Mutating an antibody Fv against a bacterial immunity protein

The target was a contact-dependent growth inhibition system immunity protein from Nocardiopsis dassonvillei, possibly a single domain of it: MNRYKYRYDMIEHLFTAYLHQDWTIDGDSLEEVFQNVEPLQLLAPKIHGQIGQLLEENPTNEELEELFWGQWQTGYEPDDPEGEDWVGTLKRIMDICEGYMDKKSSREGE

The starting binder was an antibody Fv: VH: QVQLVQSGAEVKKPGSSVKVSCKVSGGSFKDDAFNWVRQAPGQGLEWMGRIIVVLGEINYAQKFQGRVTITADESTSTAYMELSSLRSEDTAVYYCARLDLLFDDYIWGQGTMVTVSS VL: DIQMTQSPSSLSASVGDRVTITCQASQDIGLSVNWYQHKPGKAPNLLISDASNLQTGVPSRFSGSGSGTHFTFTISSLQPEDIATYYCQHDYFFNTGTFGQGTKLEIK

The predicted pose of the binder on its target:
Amino acid sequence: MNRYKYRYDMIEHLFTAYLHQDWTIDGDSLEEVFQNVEPLQLLAPKIHGQIGQLLEENPTNEELEELFWGQWQTGYEPDDPEGEDWVGTLKRIMDICEGYMDKKSSREGE
Amino acid sequence: QVQLVQSGAEVKKPGSSVKVSCKVSGGSFKDDAFNWVRQAPGQGLEWMGRIIVVLGEINYAQKFQGRVTITADESTSTAYMELSSLRSEDTAVYYCARLDLLFDDYIWGQGTMVTVSS
Amino acid sequence: DIQMTQSPSSLSASVGDRVTITCQASQDIGLSVNWYQHKPGKAPNLLISDASNLQTGVPSRFSGSGSGTHFTFTISSLQPEDIATYYCQHDYFFNTGTFGQGTKLEIK
């Protein structure tokens, strides 16, 4: 059993509910999926935090492959033009999430 | 100010159903999740289920699966919990608890006393 | 469903004492534990989220720690207003929100 399976509900939800086998119905890229799916924008701070926690555990790419493809059965594949592995994909998702976290900060500054 | 107002106390007979409402005023409803929690006299808190409104996603505690139905009505900003096949041990105060997903802030309703007696 | 086993069931302590309450999860749940304070006649009050994150406005004498299957809630110096029943809760947002059995805290 993968030791991460029951620890990251926000990551699990992203990959099982939106990045499923037919995920491109919501967009042609991770950026477009987040842009087109309002619930992901709302959850972005929580997704960002859990990815950070996961990466701090220093998972191997093999562990992440077993988690994402073996356990959660995501349809998403890391983007090969950049030679990206799962760690790189997770970091890119964190960057995307950061773009939506400024909404809350901006509202508080008013 | 966001407020949660629950429906009033109810007295029910065994075998019947109860539907408790939780109306949100003063805030956004779509960005909310609602937990339903009960407490029987002399007992601890018991989680019954959750609805995440923006997702339309609902999860039930296994104990209540098949007897509980949780819904939300965006047009009236009201969450509902219906418990069927009532027994005397379902006598409890029923709470709705709202999580504002944008601000990560919890607000609880005042509670609804449901008494099941013959 | 994941079960949360809380210990002790009740606790009597003096003002100024350090109070410790523990919670055991039936499987590894990472940091997915909240701690609630519940006083008679009031709604439950969230004190700590994600095992250790103190909620806004909650006094610093309250703290939480742990990960995996074992979690600890601590009041560093008990105050008279801390008389309540305390609950751990496993909150796996897209799945469950199970409460422990509670710990009734009384002042000697």

Numbering ran sequentially along each chain. Below, antibody residues are marked heavy-chain or light-chain, and unmarked residues belong to the target. All structures and binding effects were predicted from modelled interfaces, not measured.

The site had two main parts. The light chain met the target's N-terminal loop and adjoining helix, from Tyr6 to His13. The heavy chain covered Pro39 and Leu42 and reached the basic residues Lys46, Lys104 and Arg107. Each step was compared with the reference, the best design up to then, which changed only when a variant improved on it.

Step 1 combined heavy-chain Leu55Tyr in CDR-H2 with light-chain Gly30Tyr in CDR-L1. The leucine had rested on Pro39, and the glycine had grazed Arg7. On this prediction, the pair would make binding weaker. Heavy-chain Tyr55 contacted His13, Tyr18, Pro39 and Leu43 and hydrogen-bonded to the Pro39 backbone, while light-chain Tyr30 lay against Arg7 and Tyr8. Added contact did not explain the loss, and neither mutation could be blamed alone.

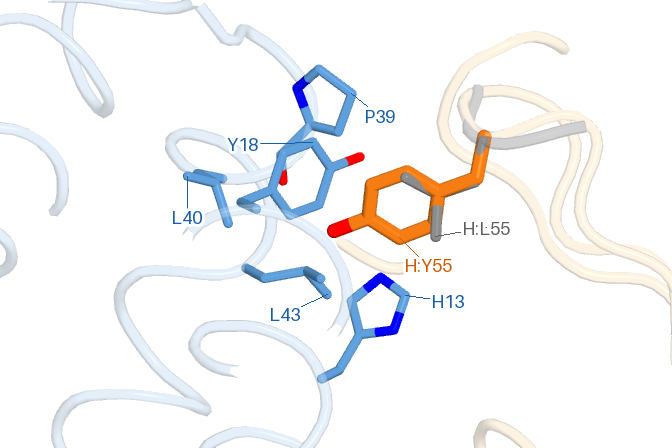
Heavy-chain Leu55Tyr, with the old side chain in gray, the new one in orange, and target His13, Tyr18, Pro39, Leu40 and Leu43 in blue. Each close-up shows one of several predicted models, with close polar atoms joined by dashes; the text counts only contacts that most of the models share.

Step 2 was light-chain Ser32Asn in CDR-L1, where the serine had only brushed Arg7. Tighter binding was computed, and the variant became the reference. The asparagine hydrogen-bonded to the backbone of Tyr6 and Arg7. Its amide probably reached main-chain groups that the shorter serine could not.

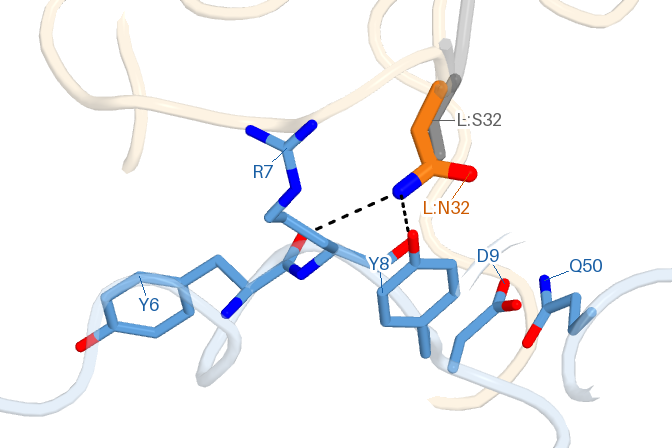
Light-chain Ser32Asn with target Tyr6, Arg7, Tyr8, Asp9 and Gln50.

Step 3, light-chain Asp28Ser, replaced a CDR-L1 residue that had formed a salt bridge with Arg7. In simulations of the complex, the variant was predicted to bind far less favorably than the reference. The serine made only glancing contact with Tyr6, suggesting that the charge pairing had mattered.

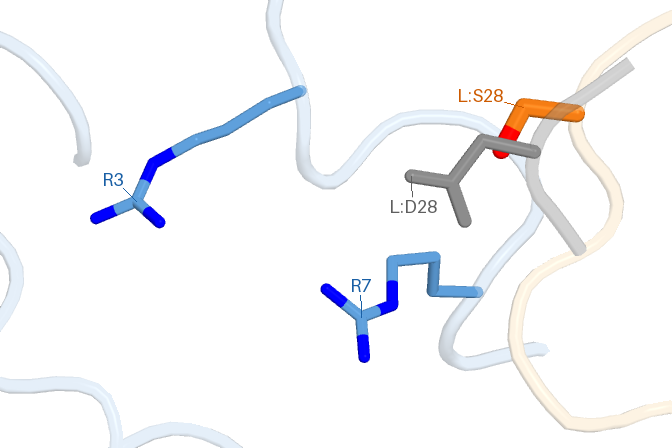
Light-chain Asp28Ser with target Arg3 and Arg7.

Step 4 paired heavy-chain Lys30Arg in CDR-H1 with heavy-chain Leu99Tyr in CDR-H3. Neither old residue had touched the target consistently. The prediction was stronger binding, and both mutations were carried forward. The arginine formed a salt bridge with Glu38, and the tyrosine lay against Lys46 and hydrogen-bonded to it. The heavy-chain Leu101 backbone also bonded to Lys46. Arginine's broad charged tip and tyrosine's ring and hydroxyl plausibly suited these partners, though this step could not divide the credit.

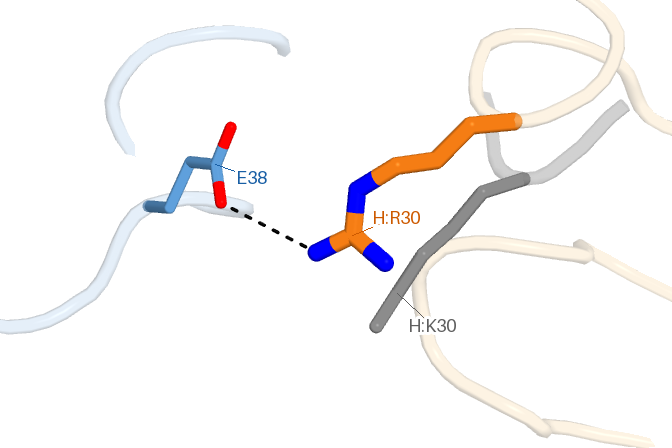
Heavy-chain Lys30Arg with target Glu38.

Step 5 was light-chain Asn32Gln, lengthening the side chain that had bonded to the Tyr6 and Arg7 backbone. Computed binding was much weaker. The glutamine kept the Arg7 bond but traded Tyr6 for Asp9, and light-chain Tyr92 lost its bond to the Asp9 backbone. The extra methylene probably carried the amide too far.

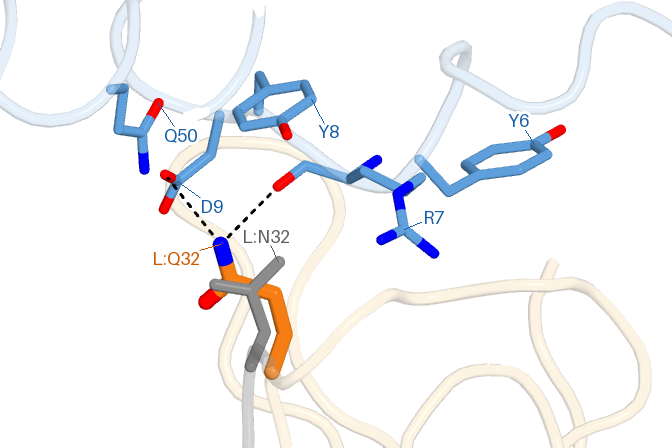
Light-chain Asn32Gln with target Tyr6, Arg7, Tyr8, Asp9 and Gln50.

Step 6 combined light-chain Leu31Tyr in CDR-L1 with light-chain Asn95Ser in CDR-L3, neither position having had a lasting target contact. The simulated variant was expected to bind about as favorably as the reference and was not kept. The tyrosine just reached Arg7 and the serine stayed clear of the target, so both seemed peripheral.

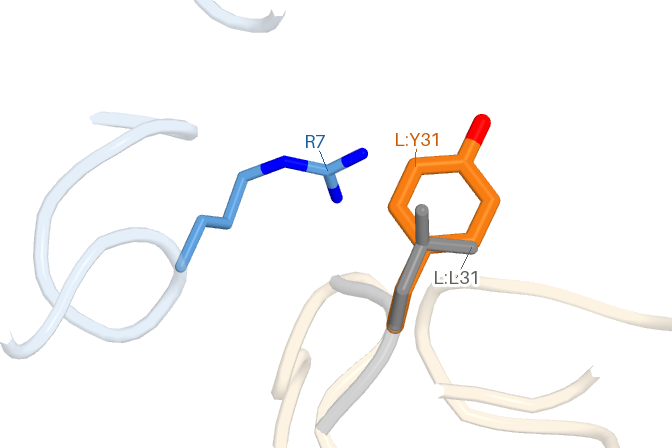
Light-chain Leu31Tyr with target Arg7.

Step 7 paired heavy-chain Leu102Met in CDR-H3 with light-chain Phe93Leu in CDR-L3. The leucine had nestled against Leu42, Lys104 and Arg107, while the phenylalanine had contacted Met10 and bonded through its backbone to Asp9. On this prediction, the pair would weaken binding greatly. The methionine retained only Arg107. Light-chain Leu93 kept the backbone bond but left Met10 for Asp9 and His13. Both replacements were hydrophobic, so shape probably mattered, although either could have caused the loss.

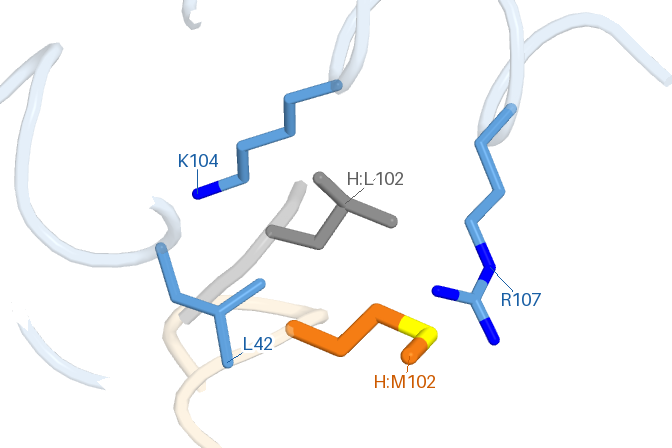
Heavy-chain Leu102Met with target Leu42, Lys104 and Arg107.

Step 8 combined heavy-chain Phe103Leu in CDR-H3 with light-chain Asn32Gln. The ring had lain against Lys104 and Glu108, and the asparagine had held the Tyr6 and Arg7 backbone. Much weaker binding was computed. The leucine found no stable partner, and the glutamine bonded only to Asp9. Because the glutamine alone had been very costly, the leucine's share remained unknown.

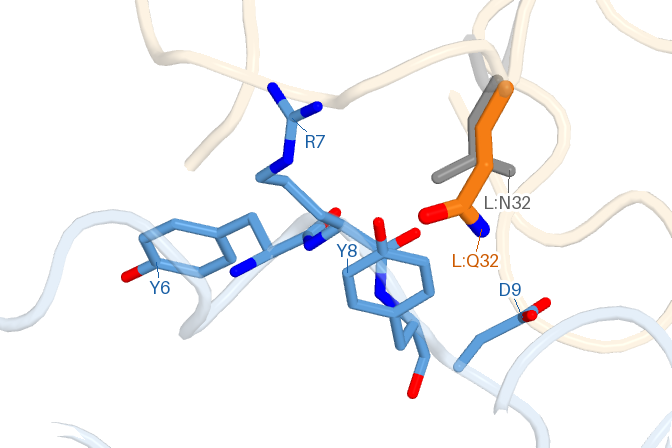
Light-chain Asn32Gln with target Tyr6, Arg7, Tyr8 and Asp9.

Step 9 was light-chain Thr96Pro, at a CDR-L3 position with no regular target contact. In simulation, the variant was predicted to bind far less favorably than the reference. The proline also stayed off the target, but light-chain Tyr92 lost its hydrogen bond to Glu12 and light-chain Phe94 left Leu43. Proline restricts the backbone and lacks an amide hydrogen, so it may have distorted the loop.

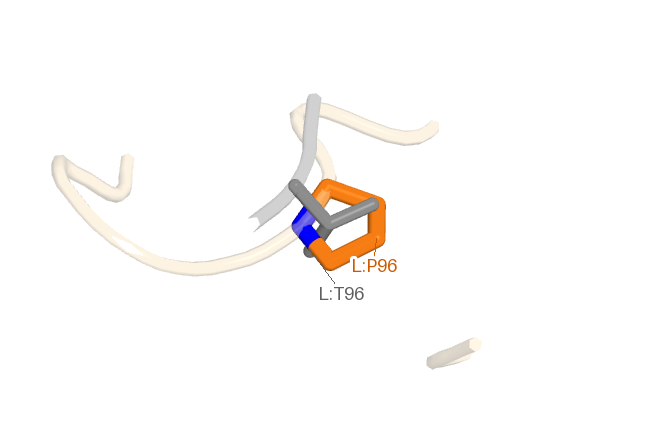
Light-chain Thr96Pro, with no target residue close enough to be drawn.

Step 10, heavy-chain Leu55Pro, changed the leucine resting on Pro39. This was predicted to make binding much weaker. The antibody shifted on the target, leaving the proline grazing Ala17. Heavy-chain Arg30 lost its salt bridge with Glu38, and heavy-chain Tyr99 lost its hydrogen bond to Lys46. An altered CDR-H2 backbone was a plausible cause.

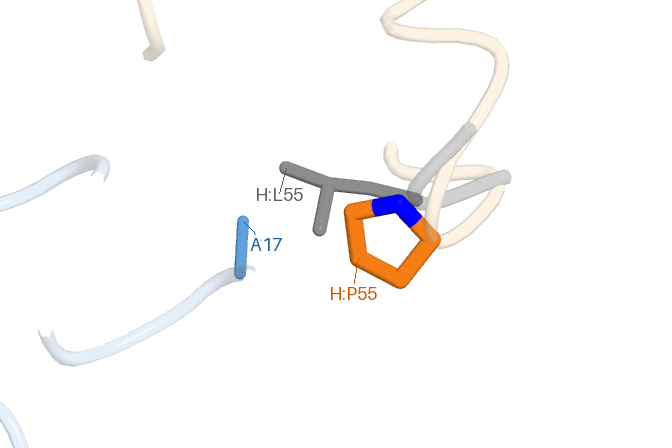
Heavy-chain Leu55Pro near target Ala17, with the old binder laid onto the new pose.

Step 11 was heavy-chain Asp104Leu in CDR-H3, where the aspartate had formed a salt bridge with Lys46. Computed binding was weaker. The leucine settled against Pro45 and Lys46, but nonpolar contact apparently could not replace the charge pair.

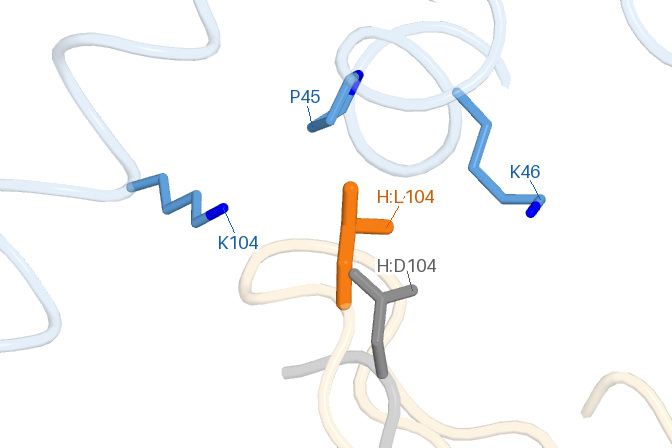
Heavy-chain Asp104Leu with target Pro45, Lys46 and Lys104.

Step 12 paired heavy-chain Leu101Met in CDR-H3 with light-chain Tyr92Arg in CDR-L3. The leucine had contacted Leu42 and bonded through its backbone to Lys46. The tyrosine had lain along Tyr6, Tyr8 and Asp9, hydrogen-bonding to Glu12 and the Asp9 backbone. The simulated variant was expected to bind far less favorably than the reference. The methionine moved to Leu43, and the arginine made only a salt bridge with Glu12. That bridge probably could not repay the lost contacts, though the mutations were not separated.

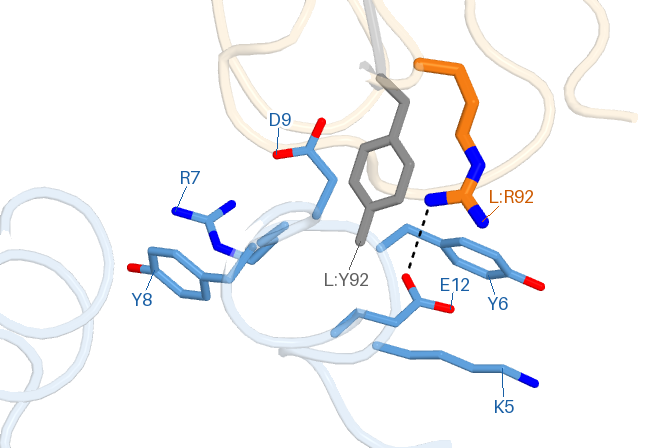
Light-chain Tyr92Arg with target Lys5, Tyr6, Arg7, Tyr8, Asp9 and Glu12.

Step 13, light-chain Ile29Val, trimmed a CDR-L1 side chain that had skimmed Tyr6 and Arg7. On this prediction, the mutation would weaken binding greatly. The valine skimmed the same residues, so direct contacts did not explain the result. The isoleucine may have supported the loop from within.

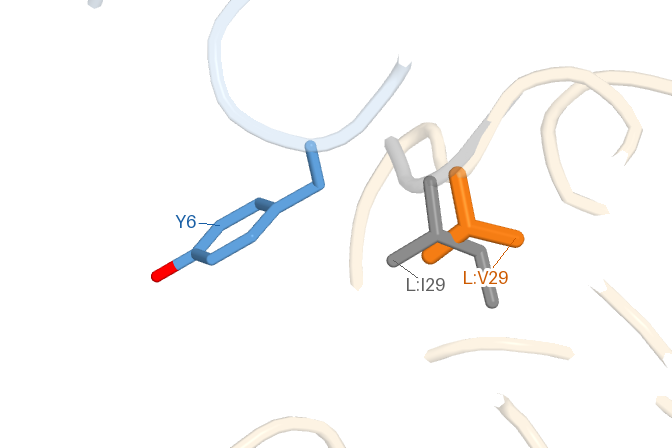
Light-chain Ile29Val with target Tyr6.

Step 14 was heavy-chain Phe103Tyr, adding a hydroxyl to the ring beside Lys104 and Glu108. Computed binding was essentially unaltered, and the reference stayed. The tyrosine kept Lys104 but not Glu108, and its hydroxyl found no partner. The heavy-chain Leu101 backbone bond to Lys46 also disappeared, suggesting that this bond was not decisive.

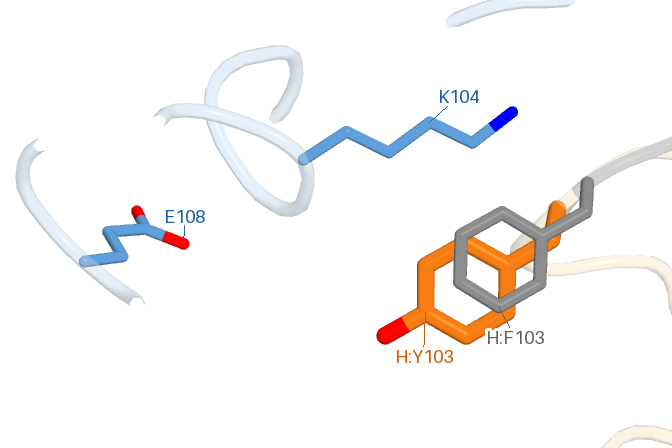
Heavy-chain Phe103Tyr with target Lys104 and Glu108.

Step 15, light-chain Tyr92Phe, removed the hydroxyl from the residue that had spanned Tyr6, Tyr8 and Asp9 and bonded to Glu12. In simulation, the variant was predicted to bind less favorably than the reference. The phenylalanine still contacted Tyr6 and Asp9, but lost Tyr8 and the hydrogen bonds to Glu12 and the Asp9 backbone. The position appeared to need a polar tip as well as a ring.

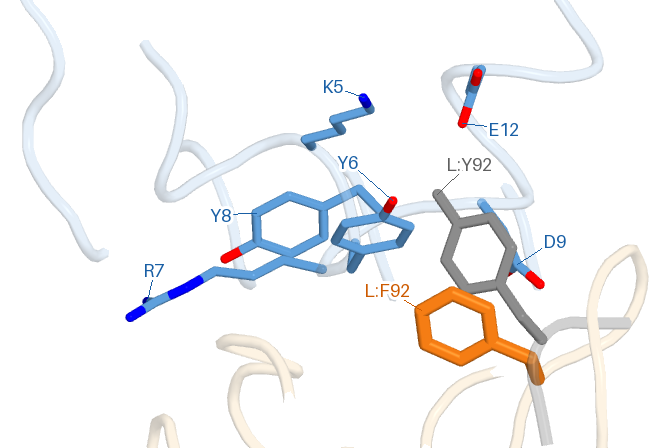
Light-chain Tyr92Phe with target Lys5, Tyr6, Arg7, Tyr8, Asp9 and Glu12.

Step 16 was heavy-chain Leu55Ser, again replacing the leucine on Pro39. The prediction was stronger binding, and this became the reference. The serine still touched Pro39, while heavy-chain Val54 gained contact with Glu38 and Pro39, and heavy-chain Arg30 packed against Glu38. A small residue without proline's backbone constraint may have let its neighbors settle closer.

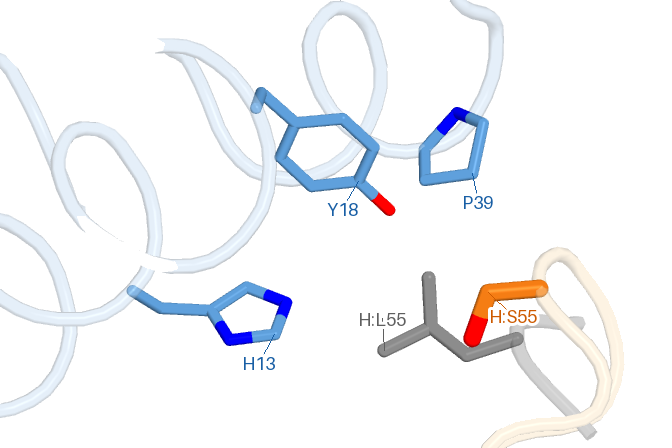
Heavy-chain Leu55Ser with target His13, Tyr18 and Pro39.

Step 17, heavy-chain Tyr99Ser, removed the ring lying against Lys46. Weaker binding was computed. The serine made no lasting target contact, and heavy-chain Asp31 came close to the like-charged Glu38. The result suggested that the tyrosine contributed in its own right, probably by covering the lysine's side chain.

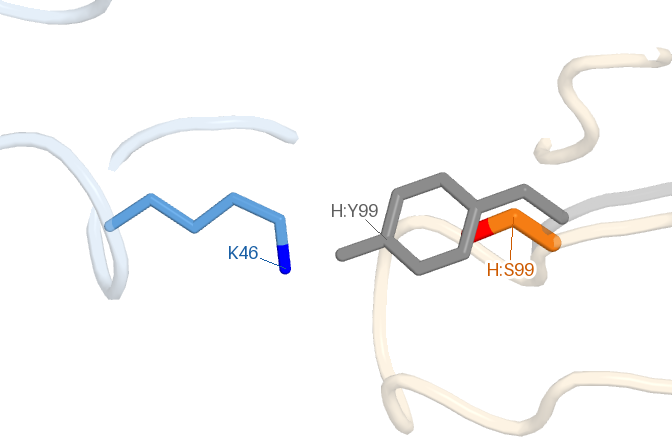
Heavy-chain Tyr99Ser with target Lys46.

The best design came from step 16 and carried light-chain Ser32Asn with heavy-chain Lys30Arg, Leu55Ser and Leu99Tyr. It was predicted to bind far better than the start, with a confidently modelled interface.

Its sequence was: VH: QVQLVQSGAEVKKPGSSVKVSCKVSGGSFRDDAFNWVRQAPGQGLEWMGRIIVVSGEINYAQKFQGRVTITADESTSTAYMELSSLRSEDTAVYYCARYDLLFDDYIWGQGTMVTVSS VL: DIQMTQSPSSLSASVGDRVTITCQASQDIGLNVNWYQHKPGKAPNLLISDASNLQTGVPSRFSGSGSGTHFTFTISSLQPEDIATYYCQHDYFFNTGTFGQGTKLEIK

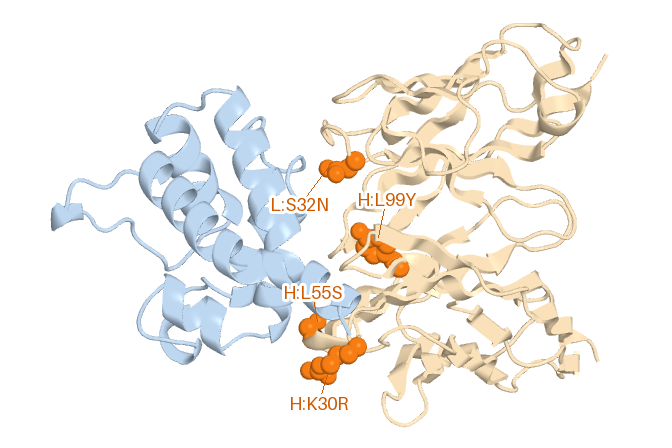
The whole final complex, with the target in pale blue, the binder in pale orange, and side chains that differ from the start as orange spheres.

Along the target's N-terminal stretch, the predictions favored precise polar contacts: an acid at light-chain 28 for Arg7, asparagine at light-chain 32 for the Tyr6 and Arg7 backbone, and tyrosine at light-chain 92 for Asp9 and Glu12. Around Lys46, they favored an acid at heavy-chain 104 and tyrosine at heavy-chain 99, and beside Pro39, a small serine at heavy-chain 55.

Support was less direct for heavy-chain Arg30 opposite Glu38, heavy-chain Leu101 and Leu102 on Leu42, and light-chain Phe93 on Met10, since these were changed only in pairs. Either phenylalanine or tyrosine served at heavy-chain 103 beside Lys104.

The predictions disfavored removing the acids that paired with Arg7 and Lys46, lengthening light-chain Asn32, shortening light-chain Ile29, and placing proline at heavy-chain 55 or light-chain 96. Overall, they favored matched charges, side chains of the right reach and preserved loop shapes over added contact alone.